Target, a molecular chaperone from Gammaproteobacteria: MNSLYHAAIHQLFLSLSLPQPQQEESVTSLQIGELTCHLTEHPADYLLMFTRLEVASGAQAAAQNLFSQDPCKPVLGFDPDDLTPVLWSRQPLQQLDRAQIHHQLEQLVSAADELSRW

Starting binder, a 124-residue nanobody: EVQLLESGGGEVQPGGSLRLSCAASGFSISLYALSWYRQAPGKQREWVSYINVGGRTKYAESVKGRFTISRDNAKNTLYLQMSSLRAEDTAVYYCAKDQKIYYNDYDSDPNEVWGQGTLVTVKP

Here is the predicted structure of the unmutated complex.
Amino acid sequence: MNSLYHAAIHQLFLSLSLPQPQQEESVTSLQIGELTCHLTEHPADYLLMFTRLEVASGAQAAAQNLFSQDPCKPVLGFDPDDLTPVLWSRQPLQQLDRAQIHHQLEQLVSAADELSRW
Amino acid sequence: EVQLLESGGGEVQPGGSLRLSCAASGFSISLYALSWYRQAPGKQREWVSYINVGGRTKYAESVKGRFTISRDNAKNTLYLQMSSLRAEDTAVYYCAKDQKIYYNDYDSDPNEVWGQGTLVTVKP
């Protein structure tokens, strides 16, 4: 278990005024509105954030997945087992500060909201 | 401590304009959908406008085309630009989070917080 990952979770929870987890778990889940956002370390030394969507199309994925200067722009994929749409992003844990952790989560929530065709 | 502070209200003639501000402290607005509400004397609080995390907006029918909601995440501030004001727009205006964040049933803002609001008066 990477201590940098749990330090990132600690910083995020402070900024959200949430109590610190009682034990260090490998996956942290936040309910943000109707989204469940999952945070974990995957691969080693990377902060992965992801959320499942109820519906998305390949055309939406093609548009969402266009290259960007923001490395935290989420990728829209489809789970190979059941084709559930998954929106995800990851960044290195090394040198990660509070602003970058928040930015990664903000981009995930924002993209999920836009893809829901609200 | 989570706080929302509304400002920018005042008296204006019909057809006039005002810009309301809502300064947030104790949390970052960037992860929240946000709304404006208003309450006229003796009436229930009613929803006015909404902006989601991605910037998509919605408006009550009574204000469409006249009001514009916007956000500035860098300044941690929500705005409501009001134009073509009418007497029926007279109310105390409040901002609010319109979205909650939970971890294992812990709410990031367990007590809903309302500011004192800002009074908008449109002369008859």
């Amino acid at each position: 278990m990477n201590s940098l990952y749990h330090a990132a979770i600690h910083q995020l929870f402070l900024s959200l005024s949430l109590p610190q987890p009682q034990q260090e778990e490998s996956v942290t889940s936040l309910q943000i509105g109707e989204l469940t956002c999952h945070l974990t370390e995957h691969p080693a030394d990377y902060l992965l954030m992801f959320t499942r969507l109820e519906v998305a199309s390949g055309a939406q994925a093609a548009a969402q997945n266009l290259f960007s200067q923001d490395p935290c722009k989420p990728v829209l994929g489809f789970d190979p087992d059941d084709l559930t749409p998954v929106l995800w992003s990851r960044q290195p844990l090394q040198q990660l500060d509070r602003a970058q952790i928040h930015h990664q989560l903000e981009q995930l929530v924002s993209a999920a909201d836009e893809l829901s065709r609200w | 401590e989570v706080q929302l502070l509304e400002s920018g209200g005042g008296e204006v003639q019909p057809g006039g304009s005002l810009r309301l501000s809502c300064a947030a402290s104790g949390f970052s607005i960037s992860l929240y959908a946000l709304s404006w509400y208003r309450q006229a004397p003796g009436k229930q609080r009613e929803w006015v406008s909404y902006i989601n995390v991605g910037g998509r907006t919605k408006y009550a029918e009574s204000v469409k085309g006249r009001f514009t909601i916007s956000r500035d995440n860098a300044k941690n501030t929500l705005y409501l630009q009001m134009s073509s004001l009418r007497a029926e727009d007279t109310a105390v205006y409040y901002c609010a989070k319109d979205q909650k964040i939970y971890y294992n049933d812990y709410d990031s803002d367990p007590n809903e917080v309302w500011g004192q609001g800002t009074l908008v008066t449109v002369k008859p």

The site spans the target's helical residues F13, L16 and H102 to E114, a loop around L18, and a strand from T28 to I32. Numbering is sequential along each chain and follows no antibody scheme. All structures and effects on binding here come from computer predictions of the complex, not from measurements.

## Mutant 1

In the binder's CDR2, N52 only grazes target D113. What does N52->S do?

Result: Predicted affinity is higher, and this mutant becomes the working design. S52 hydrogen-bonds to target D113, as does the backbone of binder G54. The shorter side chain probably lets the loop settle around the carboxylate.

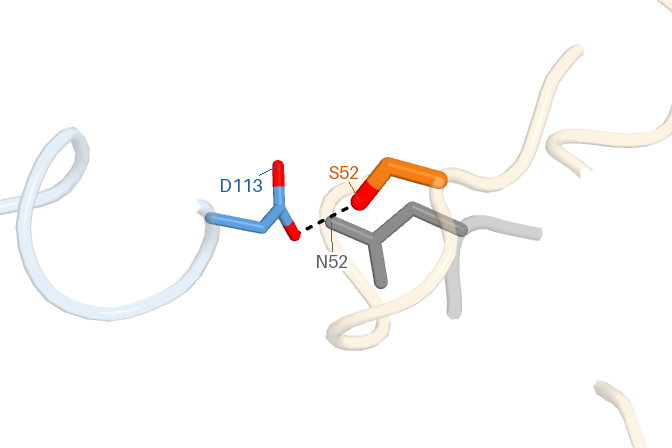
N52->S beside target D113, with the old side chain gray, the new one orange and the target's residues blue. The close-ups each come from a single predicted structure, whose polar contacts are dashed; only those that persist from model to model count as bonds in the text.

## Mutant 2

Binder G54 bonds to target D113, Q99 rests on target I32 and G33, and Y103 lies against target F13, L18, P21, T28 and L30. How do G54->H, Q99->S and Y103->F fare together?

Result: Predicted affinity is far lower, and no reliable pose emerges. Histidine may crowd the CDR2 turn, but the three effects cannot be separated.

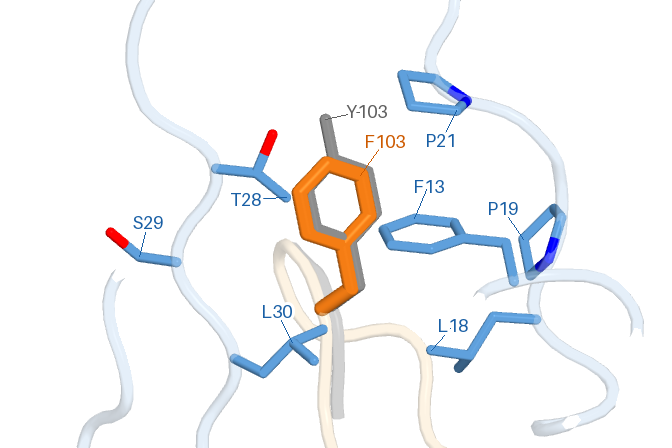
Y103->F among target F13, L18, P21, T28 and L30.

## Mutant 3

Y32, in CDR1, makes no lasting contact with the target. What follows from Y32->L?

Result: The mutant has lower predicted affinity than the working design. Leucine makes no lasting contact either, so the contacts do not explain the loss.

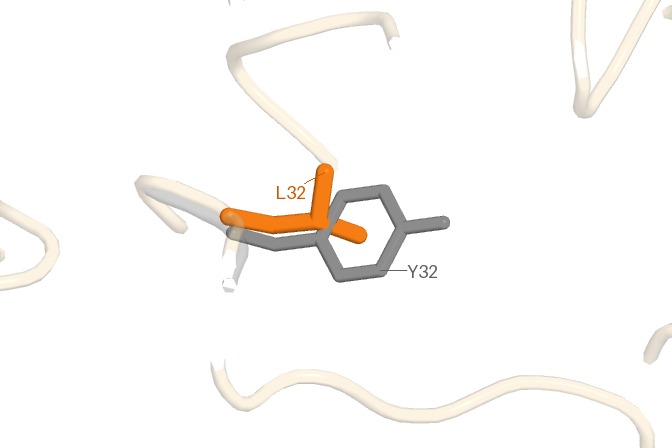
Y32->L, with no target residue near enough to draw.

## Mutant 4

Binder G54 bonds to target D113, which G55 just brushes. In CDR3, Y102 lies against target Q31, their backbones hydrogen-bonded. What happens with G54->K, G55->K and Y102->T?

Result: Predicted affinity is much lower, with no dependable placement of the binder. The turn may need glycine's small size and flexibility, though threonine could also contribute.

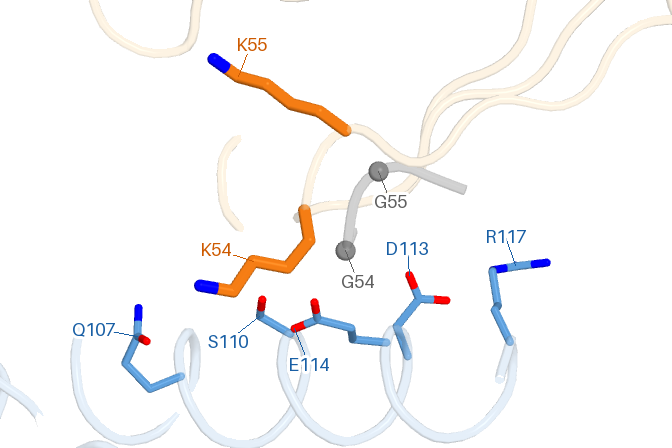
G54->K and G55->K near target S110, D113, E114 and R117.

## Mutant 5

S28, in CDR1, skims target E106, while binder G54 holds target D113 and Y103 fills the patch around target L18 and L30. What about S28->N, G54->Y and Y103->L?

Result: The pose is uncertain and predicted affinity far lower. Mutants 2 and 4 also put a large residue at binder position 54, which suggests a shared cause without isolating it.

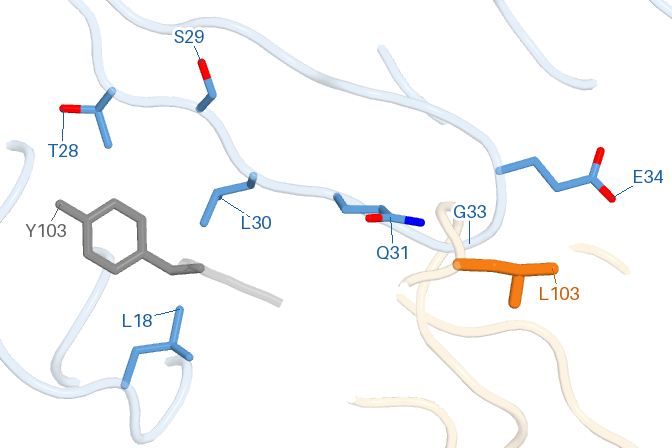
Y103->L, laid onto the earlier design's pose, near target L18, T28, L30 and Q31.

## Mutant 6

In CDR1, L31 sits against H102, L105, E106 and V109 on the target helix. How does L31->S compare?

Result: This mutation alone leaves predicted affinity far lower, with no trustworthy pose. Small, polar serine probably cannot cover the hydrophobic surface of target L105 and V109 as leucine does.

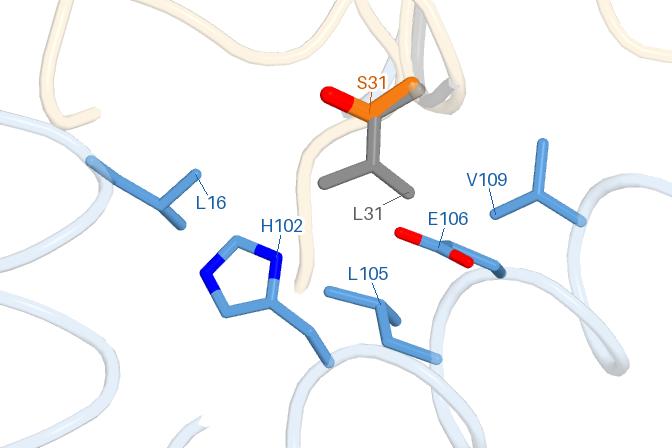
L31->S, laid onto the earlier design's pose, with target L16, H102, L105, E106 and V109.

## Mutant 7

Binder S30 touches target E106 and hydrogen-bonds to it. What is the effect of S30->R?

Result: Predicted affinity is lower, although R30 keeps the contact and forms a salt bridge with target E106. The charge pair may not repay the cost of desolvating and ordering a long side chain.

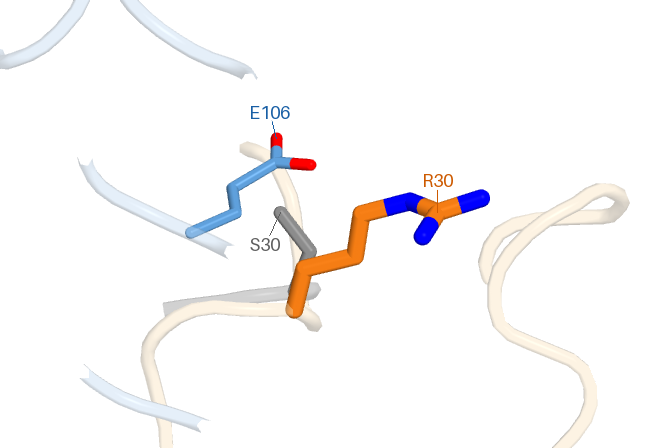
S30->R next to target E106.

## Mutant 8

Binder Y32 has no steady partner, Q99 contacts target I32 and G33, and Y102 pairs with target Q31. What comes of combining Y32->L, Q99->S and Y102->R?

Result: Predicted affinity is higher, and all three mutations join N52->S in the working design. L32 still lacks a partner, S99 only grazes target G33, and R102 keeps both the packing and the backbone bond with target Q31. These contacts do not explain the gain, and no single mutation can take the credit. Y32->L was unfavorable alone, so its cost is either outweighed or dependent on its neighbors.

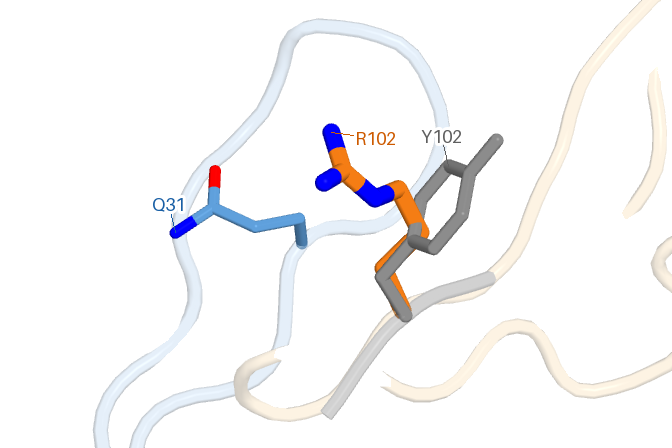
Y102->R alongside target Q31.

## Mutant 9

Y50, in CDR2, has no stable contact, and binder R102 pairs with target Q31. Y103 now touches target F13, L18, P21 and L30 and hydrogen-bonds to target E25. What do Y50->W, R102->G and Y103->N do?

Result: They give a far lower predicted affinity. W50 finds no partner, G102 keeps only the backbone bond, and N103 reaches only target F13. Binder Y106 leaves target P19, while binder R56 gains a salt bridge to target D113. The lost CDR3 packing is the likeliest cause.

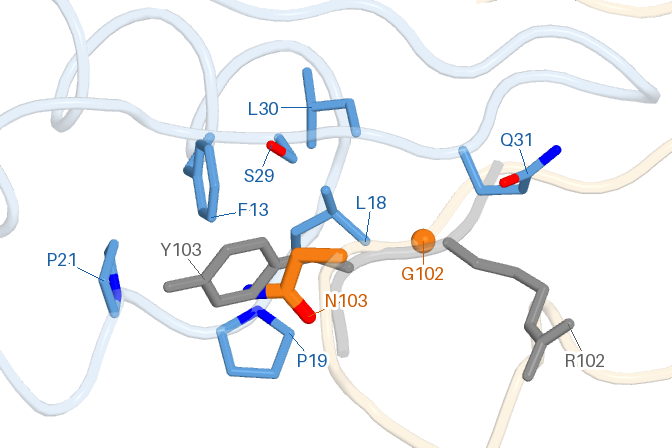
Y103->N and R102->G with target F13, L18, P21, L30 and Q31.

## Mutant 10

Binder S52 offers its hydroxyl to target D113. What if the mutation is S52->Y?

Result: Predicted affinity ends up much lower. Y52 scarcely reaches target D113, and binder S30 loses the hydrogen bond it makes to target H102 in the working design. Since serine also outdoes asparagine, this position seems to suit a hydroxyl held close to the backbone.

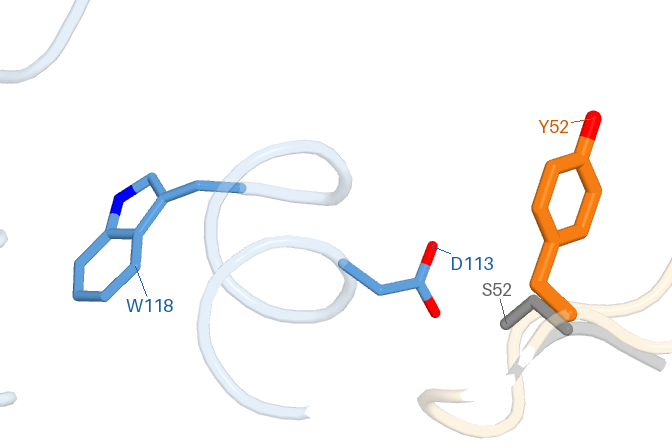
S52->Y with target D113 and W118.

## Mutant 11

Binder S28 now lightly touches target H102. How does S28->L fare?

Result: Lower predicted affinity follows. Leucine settles against target H102, but binder S30 loses its hydrogen bond to that histidine. The new packing is probably worth less than the bond it displaces.

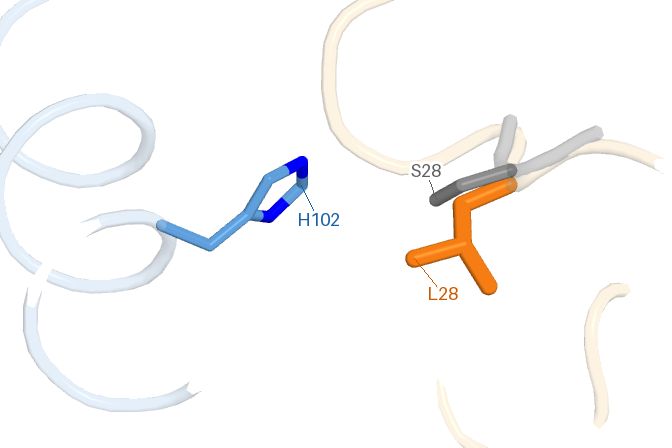
S28->L beside target H102.

## Mutant 12

In CDR3, S108 rests against L18 of the target loop. What does S108->M change?

Result: Predicted affinity is lower. Methionine also contacts target L18, but binder Y103 no longer does. The longer side chain may compete for a surface that is already covered.

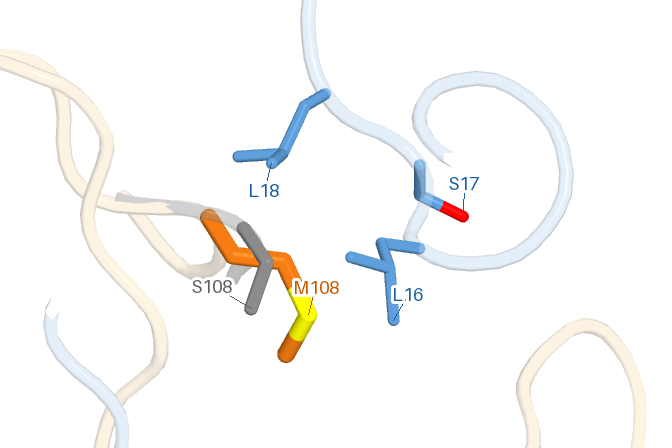
S108->M near target L16, S17 and L18.

## Mutant 13

Starting again from binder S108 against target L18, what does S108->W bring?

Result: Here predicted affinity is far lower. Tryptophan spreads over target S17, L18 and P19, and binder R56 gains a salt bridge to target D113, yet binder Y103 again loses target L18. Bulk here probably disturbs the seating of CDR3, more so with tryptophan than with methionine.

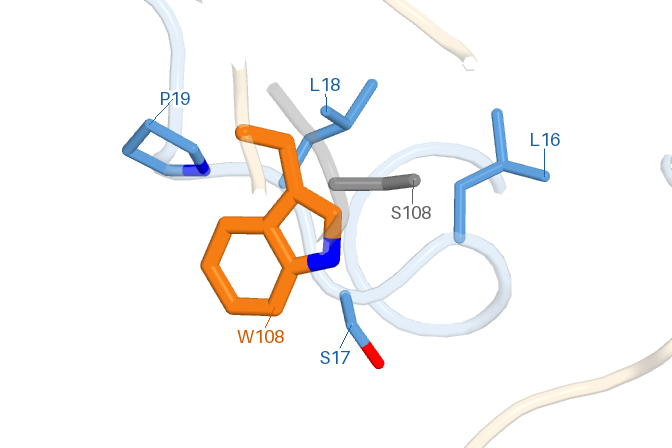
S108->W near target L16, S17, L18 and P19.

## Mutant 14

Binder Y50 lacks a steady contact, G54 bonds through its backbone to target D113, and Y106, in CDR3, leans on target P19. What happens with Y50->E, G54->D and Y106->R?

Result: Predicted affinity is lower, and the pose shifts. E50 and R106 have no steady partners, and the D54 backbone bonds to target R117. Binder S52 lets go of target D113, and V53 of target V109 and S110. In CDR1, F27 meets target S17, and S28 bonds to target H102 and the backbone of target S15. Repulsion between the added acids and target D113 may drive the move.

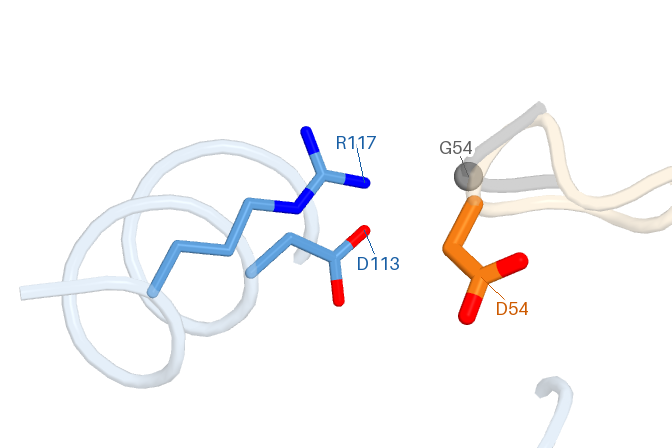
G54->D with target D113 and R117, the old binder laid onto the new pose.

## Mutant 15

In CDR2, V53 lies against target V109 and S110. Where does V53->P lead?

Result: Predicted affinity is about the same, and the working design keeps valine. Proline retains the contact with target V109 but not S110, suggesting that a compact nonpolar contact with V109 is enough.

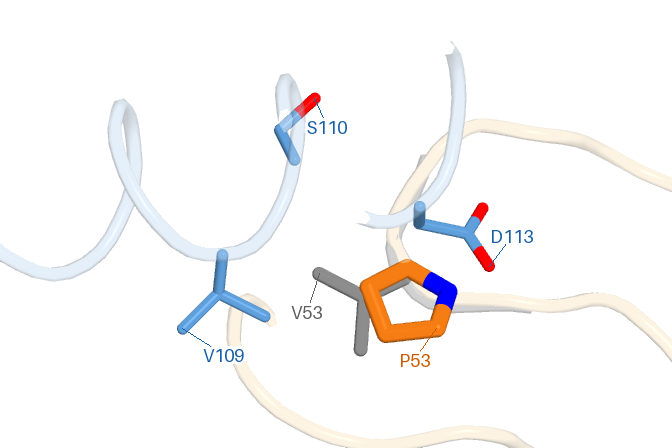
V53->P by target V109, S110 and D113.

## Mutant 16

Binder V53 touches target V109 and S110. In CDR3, K100 shares a backbone hydrogen bond with target G33, and N104 has no regular partner. What if V53->P comes with K100->N and N104->G?

Result: Predicted affinity is essentially unchanged, so none is carried forward. P53 touches target V109, N100 keeps the backbone bond, and G104 remains without a partner. Binder Y103 and S108 both lose target L18, but binder I101 picks it up, which may compensate.

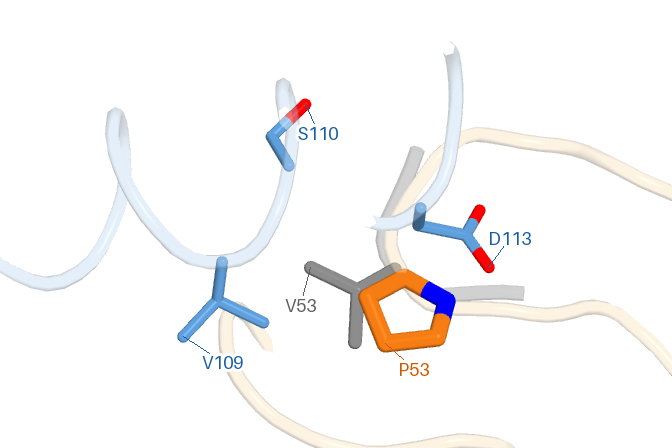
V53->P in the combined mutant, with target V109, S110 and D113.

## Mutant 17

Binder S30 bonds to target H102 and touches target E106, R56 in CDR2 lies against target R117, and S108 meets target L18. How do S30->K, R56->T and S108->R fare?

Result: Predicted affinity is far lower. K30 still touches target E106 but loses the hydrogen bond, and T56 stays against target R117. R108 trades target L18 for contact with target S17 and a bond to the backbone of target L16. Earlier single mutants cast suspicion on long side chains at binder positions 30 and 108, though their shares here are unknown.

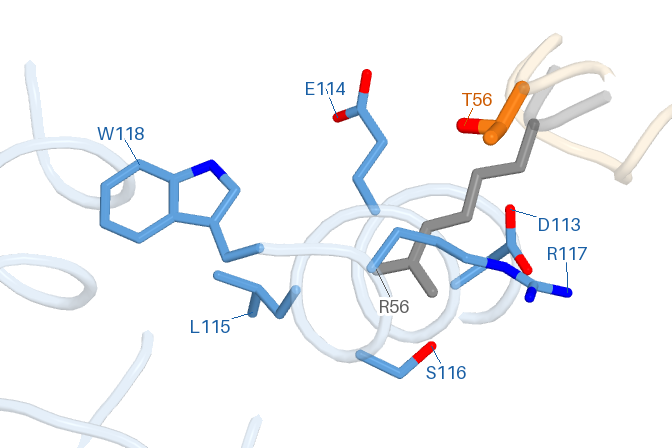
R56->T near target residues D113 to W118.

## The best design

Mutant 8 is the best overall, carrying Y32->L, N52->S, Q99->S and Y102->R. Its predicted affinity is far higher than the starting binder's, and its interface is modelled with moderate confidence.

Final sequence: EVQLLESGGGEVQPGGSLRLSCAASGFSISLLALSWYRQAPGKQREWVSYISVGGRTKYAESVKGRFTISRDNAKNTLYLQMSSLRAEDTAVYYCAKDSKIRYNDYDSDPNEVWGQGTLVTVKP

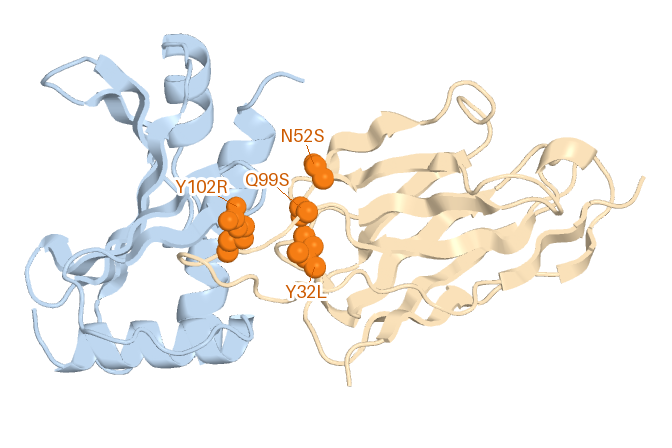
The whole final complex, target pale blue and binder pale orange, with side chains that differ from the start as orange spheres.

## What does this target want from a binder?

Along the target helix, the predictions favor hydrophobic L31 against target L105 and V109, with valine or proline at binder position 53. They favor small residues for the hydrogen bonds: S30 to target H102, and S52 and the G54 backbone to target D113.

Along the target strand, binder positions 100 and 102 bond through their backbones and accept some variety: lysine or asparagine at 100, tyrosine or arginine at 102. Nearby, the best model places I101 on target L16 and I32, Y106 on target P19, and Y103 in the patch of target F13, L18, P21 and L30. Tyrosine looks preferred at 103, although it is only ever replaced alongside other mutations.

The predictions disfavor shrinking binder L31 to serine, enlarging the serines at 28, 30, 52 and 108, and probably replacing G54. An added salt bridge or broader packing tends not to raise predicted affinity when it displaces an existing contact.